# Designing a minibinder for an archaeal HEAT repeat protein

The target is the PBS lyase HEAT domain protein repeat-containing protein from Archaea.

Target sequence: MSSFERICKILREGTKDEKKKMLESLSQTDDPKIIDKIVSRLDDADIEIRGEAFSALLLNSNEISDILVKSLGHQSKNVRGYLALVLANRNSHEAIPSIIALADDQSAMVRSCAVGALGHLKARQAVQTIAKCLADPNIEVRKSAIKSAIDIGSPDLLESVESEDPEIRQMLESVK

Starting binder sequence: MSKKEKRYKKFVKEAFVLVAKEFGDEIYLARTYFIELLDELKEIFEEPDDLTDEEIKEQAKELFEIVEELLKQ

This is the structural model for those sequences.
Amino acid sequence: MSSFERICKILREGTKDEKKKMLESLSQTDDPKIIDKIVSRLDDADIEIRGEAFSALLLNSNEISDILVKSLGHQSKNVRGYLALVLANRNSHEAIPSIIALADDQSAMVRSCAVGALGHLKARQAVQTIAKCLADPNIEVRKSAIKSAIDIGSPDLLESVESEDPEIRQMLESVK
Amino acid sequence: MSKKEKRYKKFVKEAFVLVAKEFGDEIYLARTYFIELLDELKEIFEEPDDLTDEEIKEQAKELFEIVEELLKQ
């Protein structure tokens, strides 16, 4: 069994401890095929394995953002959402156009993560996307959009926003 | 990998788990606070003193409790 095949088998079928040890050992890889397998662990059934994968991708000291951006089309909403957060915390500004596209995702989870990521990246080029998400049918997307409008320095987008939600009201009061 | 980087990696993993346990599998309920929690943890590791694993866990726990309290309001 090749080293790559062994890595894939452990990450898919290993015990919790085997998966954690493998993910820790791979945390500084620059191999796109291995990074792809780490990315898939963001959707592991075990929350601690998802956390190991998240940490490995966030703290990888190689320039892997291009590889991560290519994975934003993943079939799993957990992967798409968590990768948006990874890219934001890596300050991967090259990902902004792809994260803007995620703000139209079918999943409210992914839209909320995408809008939050745009705010964190200070993505002023996303002002129209953030404005659209202020009217999102999902309240958590609307909360992310309010925070991100503030983060990009466009609180003027919030002048016409009204809500009975206590958290949103508090956010709106902080900008007056 | 330095000792400081290993401790920071451990904190990132534990912060993820804490947030996900509080909000279940729908981490988007806390995505804004999760980003801010990670930024606060980075500041702790940028201080000149190396903290022990227990001190880092205690500070992360205190920050998480502050965020949790804000979410109840």
């Amino acid at each position: 069994m090749s080293s790559f095949e062994r890595i894939c088998k452990i990450l898919r079928e290993g015990t919790k401890d085997e998966k954690k040890k493998m993910l820790e050992s791979l945390s500084q890889t620059d191999d796109p095929k291995i990074i792809d397998k780490i990315v898939s662990r963001l959707d592991d059934a075990d929350i601690e394995i998802r956390g190991e994968a998240f940490s490995a991708l966030l703290l990888n000291s190689n320039e892997i953002s291009d590889i991560l951006v290519k994975s934003l089309g993943h079939q799993s909403k957990n992967v798409r959402g968590y990768l948006a957060l990874v890219l934001a915390n890596r300050n991967s500004h090259e990902a902004i156009p792809s994260i803007i596209a995620l703000a139209d995702d079918q999943s409210a989870m992914v839209r909320s993560c995408a809008v939050g990521a745009l705010g964190h990246l200070k993505a002023r080029q996303a002002v129209q996307t953030i404005a659209k998400c202020l009217a999102d049918p999902n309240i958590e997307v609307r909360k992310s959009a309010i925070k991100s409008a503030i983060d990009i320095g466009s609180p003027d987008l919030l002048e016409s926003v009204e809500s009975e939600d206590p958290e949103i009201r508090q956010m709106l009061e902080s900008v007056k | 990998m330095s000792k400081k980087e290993k401790r920071y990696k451990k904190f990132v993993k534990e912060a993820f788990v804490l947030v996900a346990k509080e909000f279940g599998d729908e981490i988007y309920l806390a995505r804004t606070y999760f980003i801010e929690l990670l930024d606060e943890l980075k500041e702790i590791f940028e201080e000149p003193d190396d903290l022990t694993d227990e001190e880092i866990k205690e500070q992360a726990k205190e920050l998480f409790e502050i965020v949790e309290e804000l979410l109840k309001q």

However plausible they look, all the structures and binding effects here are computed predictions, not measurements.

## D25F

Does the mutant carrying D25F, in a binder loop, hold the target more tightly than the starting design?

Prediction: Seemingly not; its grip loosens.

An aromatic ring replaces a small acid, but neither version docks reliably, so contacts cannot explain the loss. The starting design remains the template, meaning the best design so far and the basis of the next mutant.

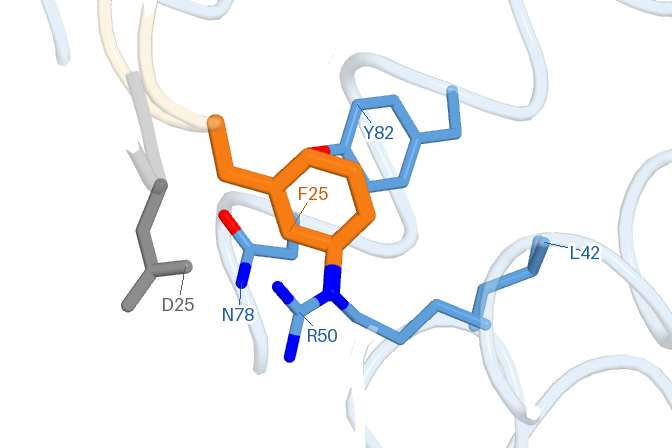
D25F near target Arg50, Asn78 and Tyr82, with the old side chain gray, the new one orange and target residues blue. Each close-up shows one of several predicted models, with close polar atoms joined by dashes; the discussion ignores those that don't recur across predictions.

## K9L

Were the binder to carry K9L in its first helix, how would it fare against the template?

Prediction: Likely on par.

Leucine removes a positive charge and offers a branched hydrocarbon instead. The binding arrangement stays uncertain, and the template keeps Lys9.

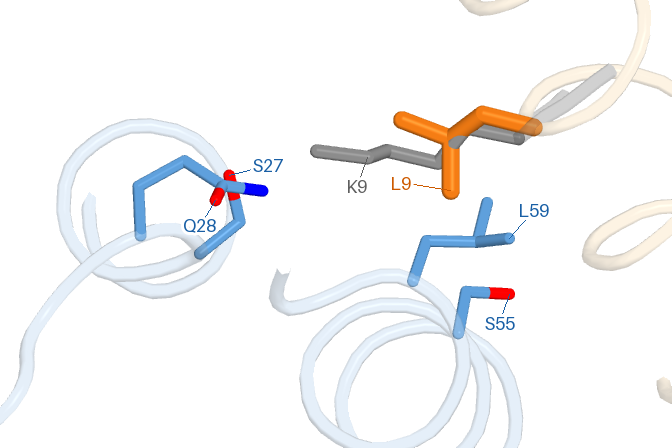
K9L with target Ser27, Gln28, Ser55 and Leu59.

## V12I+F16W

Is it correct to say that V12I+F16W outperforms the template?

Prediction: Incorrect; it is expected to underperform.

Both replacements enlarge hydrophobic side chains on the binder's first helix. No dependable complex emerges, and neither replacement can be blamed alone. Both are dropped.

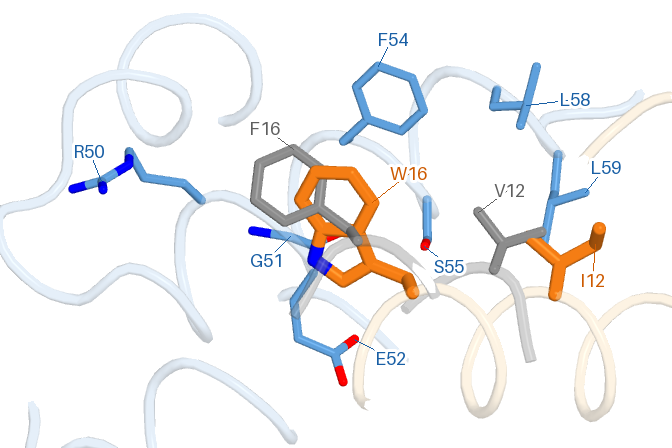
V12I+F16W with target residues including Gly51, Phe54, Ser55 and Leu58.

## K9R

Where does K9R belong: stronger binder, weaker binder or no change?

Prediction: No change.

Arginine preserves the positive charge at binder position 9 while spreading it over a broader group. Like leucine, it leaves the docking unresolved, and it is not kept.

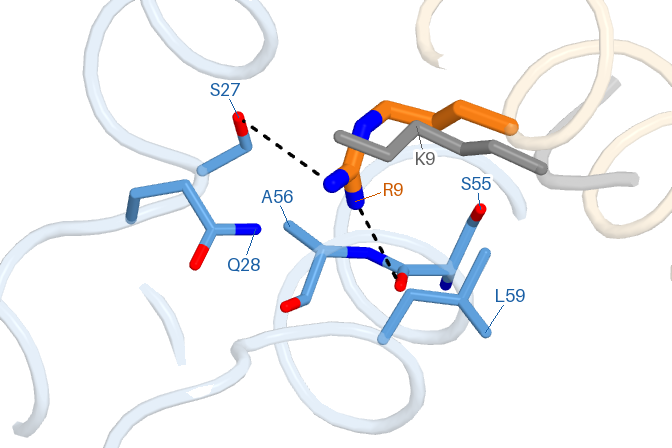
K9R beside target Ser27, Ser55, Ala56 and Leu59.

## F16E+T32M

True or false: would F16E+T32M outperform the template?

Prediction: False; it would underperform.

The binder's first helix trades a ring for an acid, while its second trades threonine for the longer methionine. Without a trustworthy complex, the cause of the loss is unclear. The template stands.

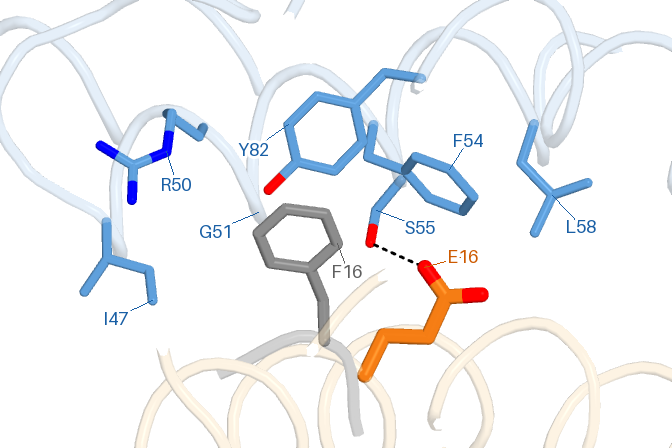
F16E with target residues including Arg50, Gly51, Phe54 and Tyr82.

## K21R

Does K21R, on the binder's first helix, tighten its hold?

Prediction: Seemingly not; its grip stays similar.

One long, positive side chain replaces another, and the binder still has no settled place on the target. Lys21 stays.

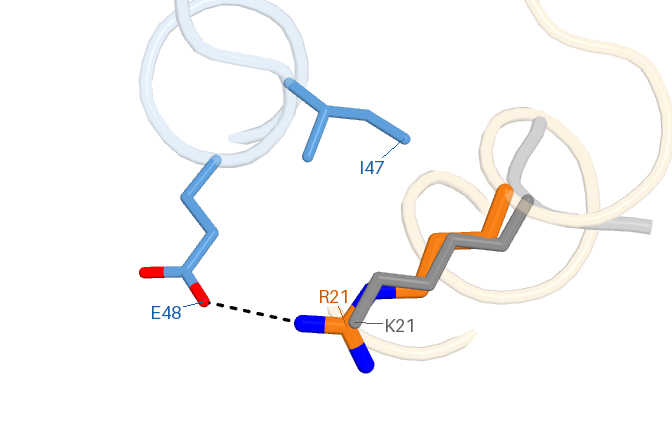
K21R near target Ile47 and Glu48.

## V12H

How would a binder carrying V12H compare with the template?

Prediction: Likely worse.

A polar ring replaces a compact hydrophobic side chain in the first helix. The docking is too uncertain to show why this hurts, and the template retains Val12.

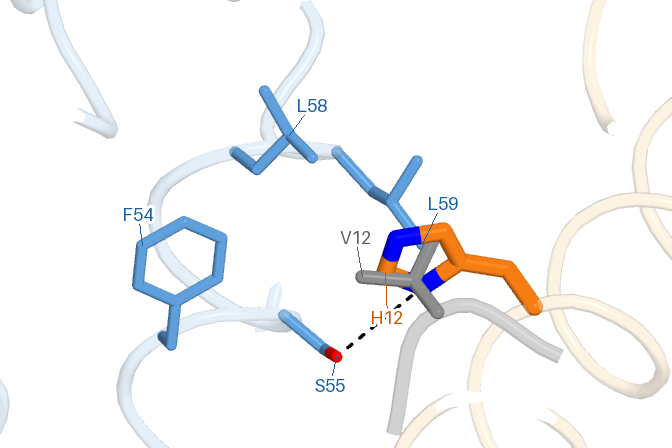
V12H with target Phe54, Ser55, Leu58 and Leu59.

## A20K+Q73M

Is it fair to say that A20K+Q73M binds better than the template?

Prediction: No; it is expected to bind less well.

Lys20 adds positive charge to the binder's first helix, and Met73 makes its last residue less polar. There are no reliable contacts to interpret, and the two effects cannot be separated. Neither replacement is kept.

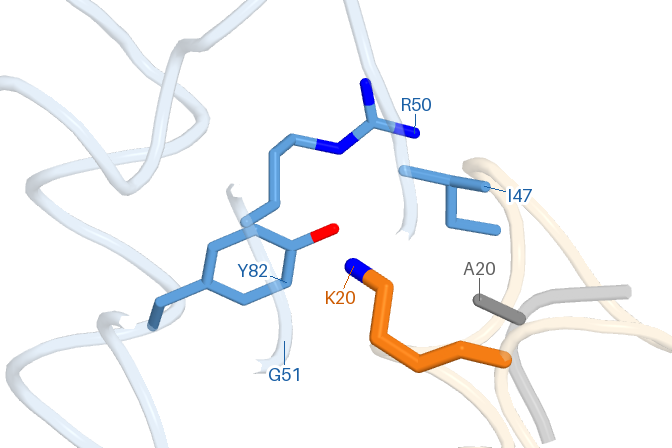
A20K near target Ile47, Arg50, Gly51 and Tyr82.

## A20E

Which bin fits A20E: stronger binder, weaker binder or no change?

Prediction: Stronger binder, by a large margin.

With Ala20 the binder has no well-defined position, but with Glu20 it docks convincingly. The new side chain rests against target Ile47 and Tyr82 and forms a hydrogen bond with Tyr82. Glutamate has reach and a hydrogen bond acceptor that alanine's methyl group lacks, which plausibly helps anchor the first helix. This mutant becomes the template.

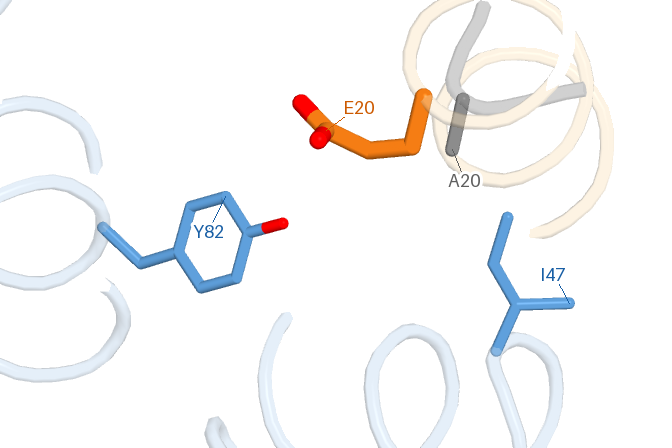
A20E with target Ile47 and Tyr82.

## E26V

True or false: would adding E26V to the binder's loop improve on this template?

Prediction: False; it would do far worse.

Binder Glu26 only grazes target Glu140, yet with valine the whole complex becomes uncertain. So faint a contact does not explain the loss. Perhaps the branched valine disfavors the loop shape that positions the helices. Glu26 stays.

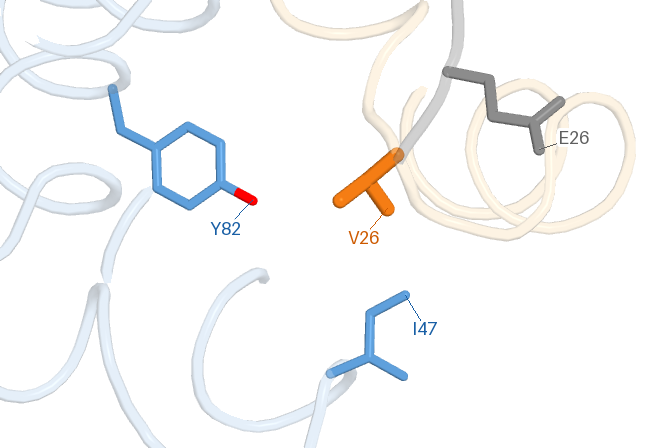
The E26V mutant laid onto the earlier design's pose, with target Ile47 and Tyr82.

## Y28M

Does Y28M, in the binder's second helix, give a tighter hold?

Prediction: Seemingly not; the hold weakens.

Like Tyr28, Met28 lies against target Ala108, Met109, Ser112 and Glu140, and its backbone hydrogen bonds to Glu140. The losses appear elsewhere: binder Lys13 stops packing against target Ser55, and binder Val17 leaves target Glu48. The rigid ring may set the binder's angle better than flexible methionine does. The template keeps Tyr28.

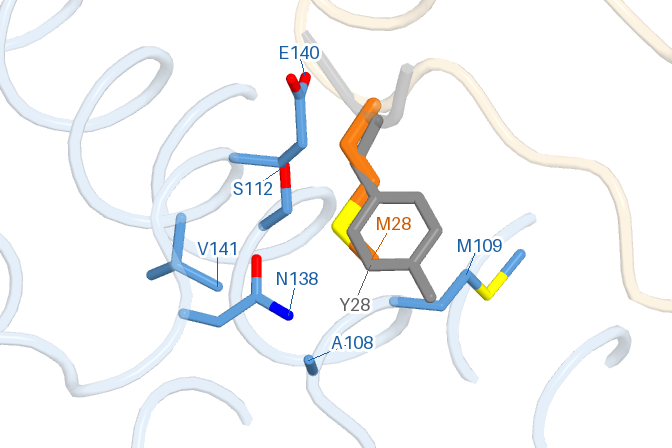
Y28M with target residues including Ala108, Met109, Ser112 and Glu140.

## K9W+I35L

Were the binder to carry K9W+I35L, in its first and second helices respectively, how would it fare?

Prediction: Likely better than the template.

Binder Lys9 touches target Ser55 and Leu59. Trp9 keeps these and extends to target Leu23, Glu24, Ser27 and Ala56, with a hydrogen bond to Glu52 and a backbone hydrogen bond to Ser55. Its broad ring and NH group seem suited to this partly polar surface.

At binder position 35, leucine retains target Leu85 and His120 and gains Ala88, but loses isoleucine's packing and backbone hydrogen bond with Asn89. Binder Met1 now reaches target Glu24 and Ser27, while binder Lys13 moves its salt bridge from target Glu52 to Glu48 and stops packing against Ser55.

Tryptophan is a tempting explanation, but neither replacement is tested alone. Both join Glu20 in the new template.

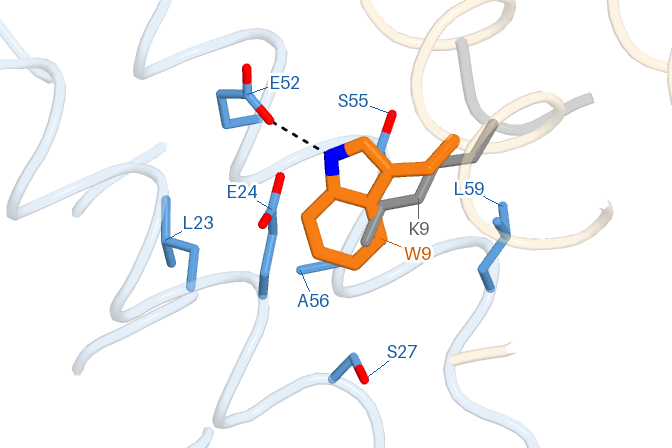
K9W with target Leu23, Glu24, Ser27, Glu52, Ser55, Ala56 and Leu59.

## F16V

Is it correct to say that F16V outperforms the updated template?

Prediction: Incorrect; it is expected to fall far short.

From the binder's first helix, Phe16 covers target Arg50, Gly51, Phe54 and Tyr82. Valine keeps all but Arg50, though it probably fills this aromatic site poorly. Binder Met1 also loses target Glu24, binder Lys13 its salt bridge to Glu48, and binder Leu29 its backbone hydrogen bond to Glu140.

A new salt bridge from binder Glu20 to target Arg50 and a contact from binder Arg31 to target Cys113 do not compensate. Phe16 stays.

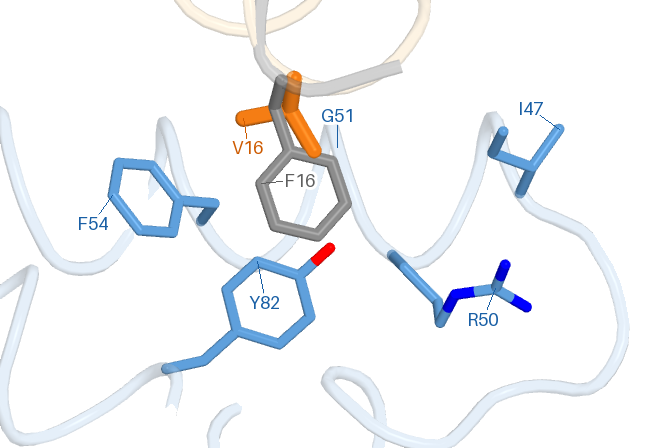
F16V with target Ile47, Arg50, Gly51, Phe54 and Tyr82.

## D25F on the current template

With Trp9, Glu20 and Leu35 in the binder, does D25F count as stronger, weaker or unchanged?

Prediction: Weaker binder.

The loop's Asp25 has no lasting target contact, whereas Phe25 meets target Tyr82 and Leu85. Binder Glu20 gains a salt bridge to target Arg50, and binder Glu26 reaches target Met109. However, binder Tyr28 exchanges target Ala108 and Met109 for Lys143, and binder Met1 loses target Glu24. The added ring appears to disturb a better arrangement, and it is not kept.

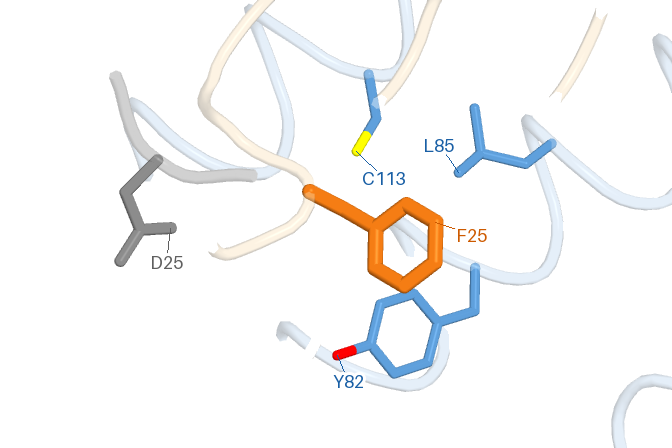
D25F with the old binder laid onto the new pose, showing target Tyr82, Leu85 and Cys113.

## R31L

True or false: would R31L, in the binder's second helix, beat the template?

Prediction: False; it would trail by a wide margin.

Arg31 lies against target Leu85 and Met109, while Leu31 touches Leu85 and Tyr82. Binder Tyr28 and Leu29 both lose their backbone hydrogen bonds to target Glu140, and binder Leu35 loses target Ala88. Like charges also approach: binder Glu14 nears target Glu48, and binder Glu26 nears target Glu140.

Arginine's length and charge may help seat the binder among these acids. Binder Glu20 again gains a salt bridge to target Arg50 without rescuing the mutant, so Arg31 stays.

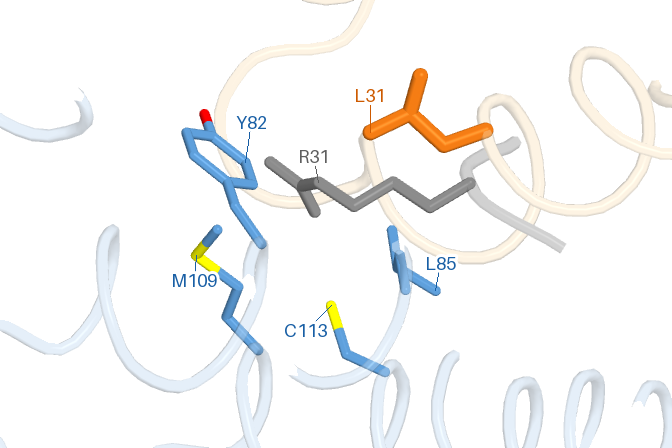
R31L with target Tyr82, Leu85, Met109 and Cys113.

## I27N+L35F

Does I27N+L35F hold the target more tightly than the template?

Prediction: Seemingly not; its grip loosens.

Binder loop residue 27 only brushes target Glu140, whether isoleucine or asparagine. On the second helix, Phe35 keeps target Leu85 but exchanges Ala88 and His120 for Phe54 and a backbone hydrogen bond to Asn89. Binder Leu38 loses target Phe54 and Leu58, and binder Met1 loses target Glu24. The larger ring may crowd out Leu38, although the loop replacement could also contribute. Neither is kept.

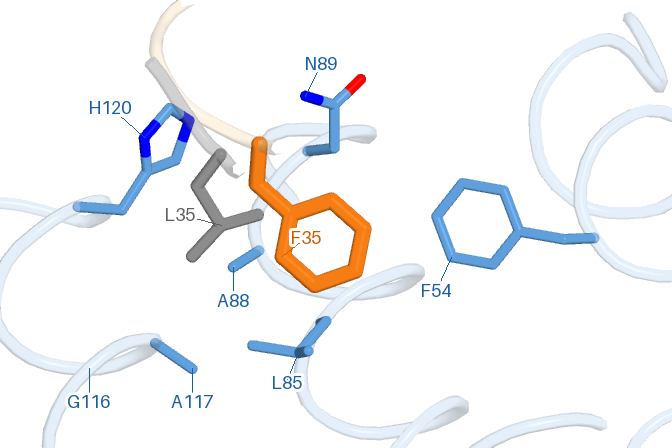
L35F with target residues including Phe54, Leu85, Ala88, Asn89 and His120.

## What the predictions favor

The best design carries K9W+A20E+I35L and is predicted to bind far better than the start, with a well-defined interface.

Final binder sequence: MSKKEKRYWKFVKEAFVLVEKEFGDEIYLARTYFLELLDELKEIFEEPDDLTDEEIKEQAKELFEIVEELLKQ

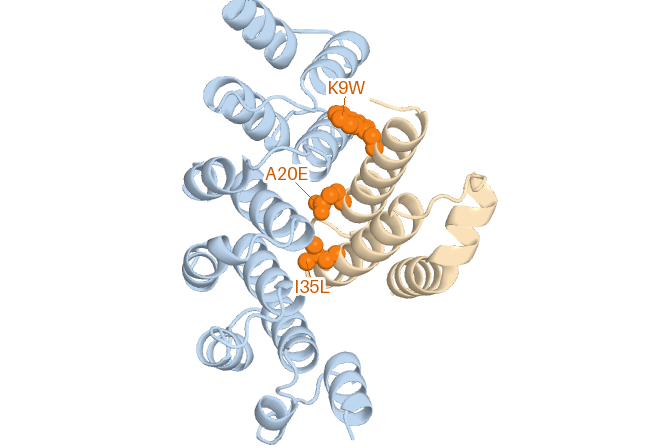
The whole final complex, with the target pale blue, the binder pale orange and the side chains of K9W+A20E+I35L as orange spheres.

On the binder's first helix, the predictions most clearly favor glutamate at position 20, hydrogen bonding to target Tyr82. They also favor phenylalanine at 16, against target Gly51, Phe54 and Tyr82, and tryptophan at 9, across the patch around target Ser55, at least when paired with leucine at 35. Between them, binder Val12 supplies compact hydrophobic packing and binder Lys13 pairs with target Glu48.

On the second helix, they favor tyrosine at 28 and arginine at 31, both against target Met109, with the backbone at 28 and 29 bonded to target Glu140. A medium-sized leucine at 35 fits target Leu85, Ala88 and His120. Binder Phe34 and Leu38 cover target Phe54, while binder Glu36 and Asp39 make polar links to target Lys147 and His120 respectively, though no mutant tests these positions.

The predictions argue against shrinking Phe16, replacing Tyr28 or Arg31 with the nonpolar side chains tried, putting histidine at 12, and swapping the loop acids at 25 and 26 for hydrophobic residues. A new contact, even a salt bridge, appears to be worth little when it comes at the cost of those that already seat the two helices.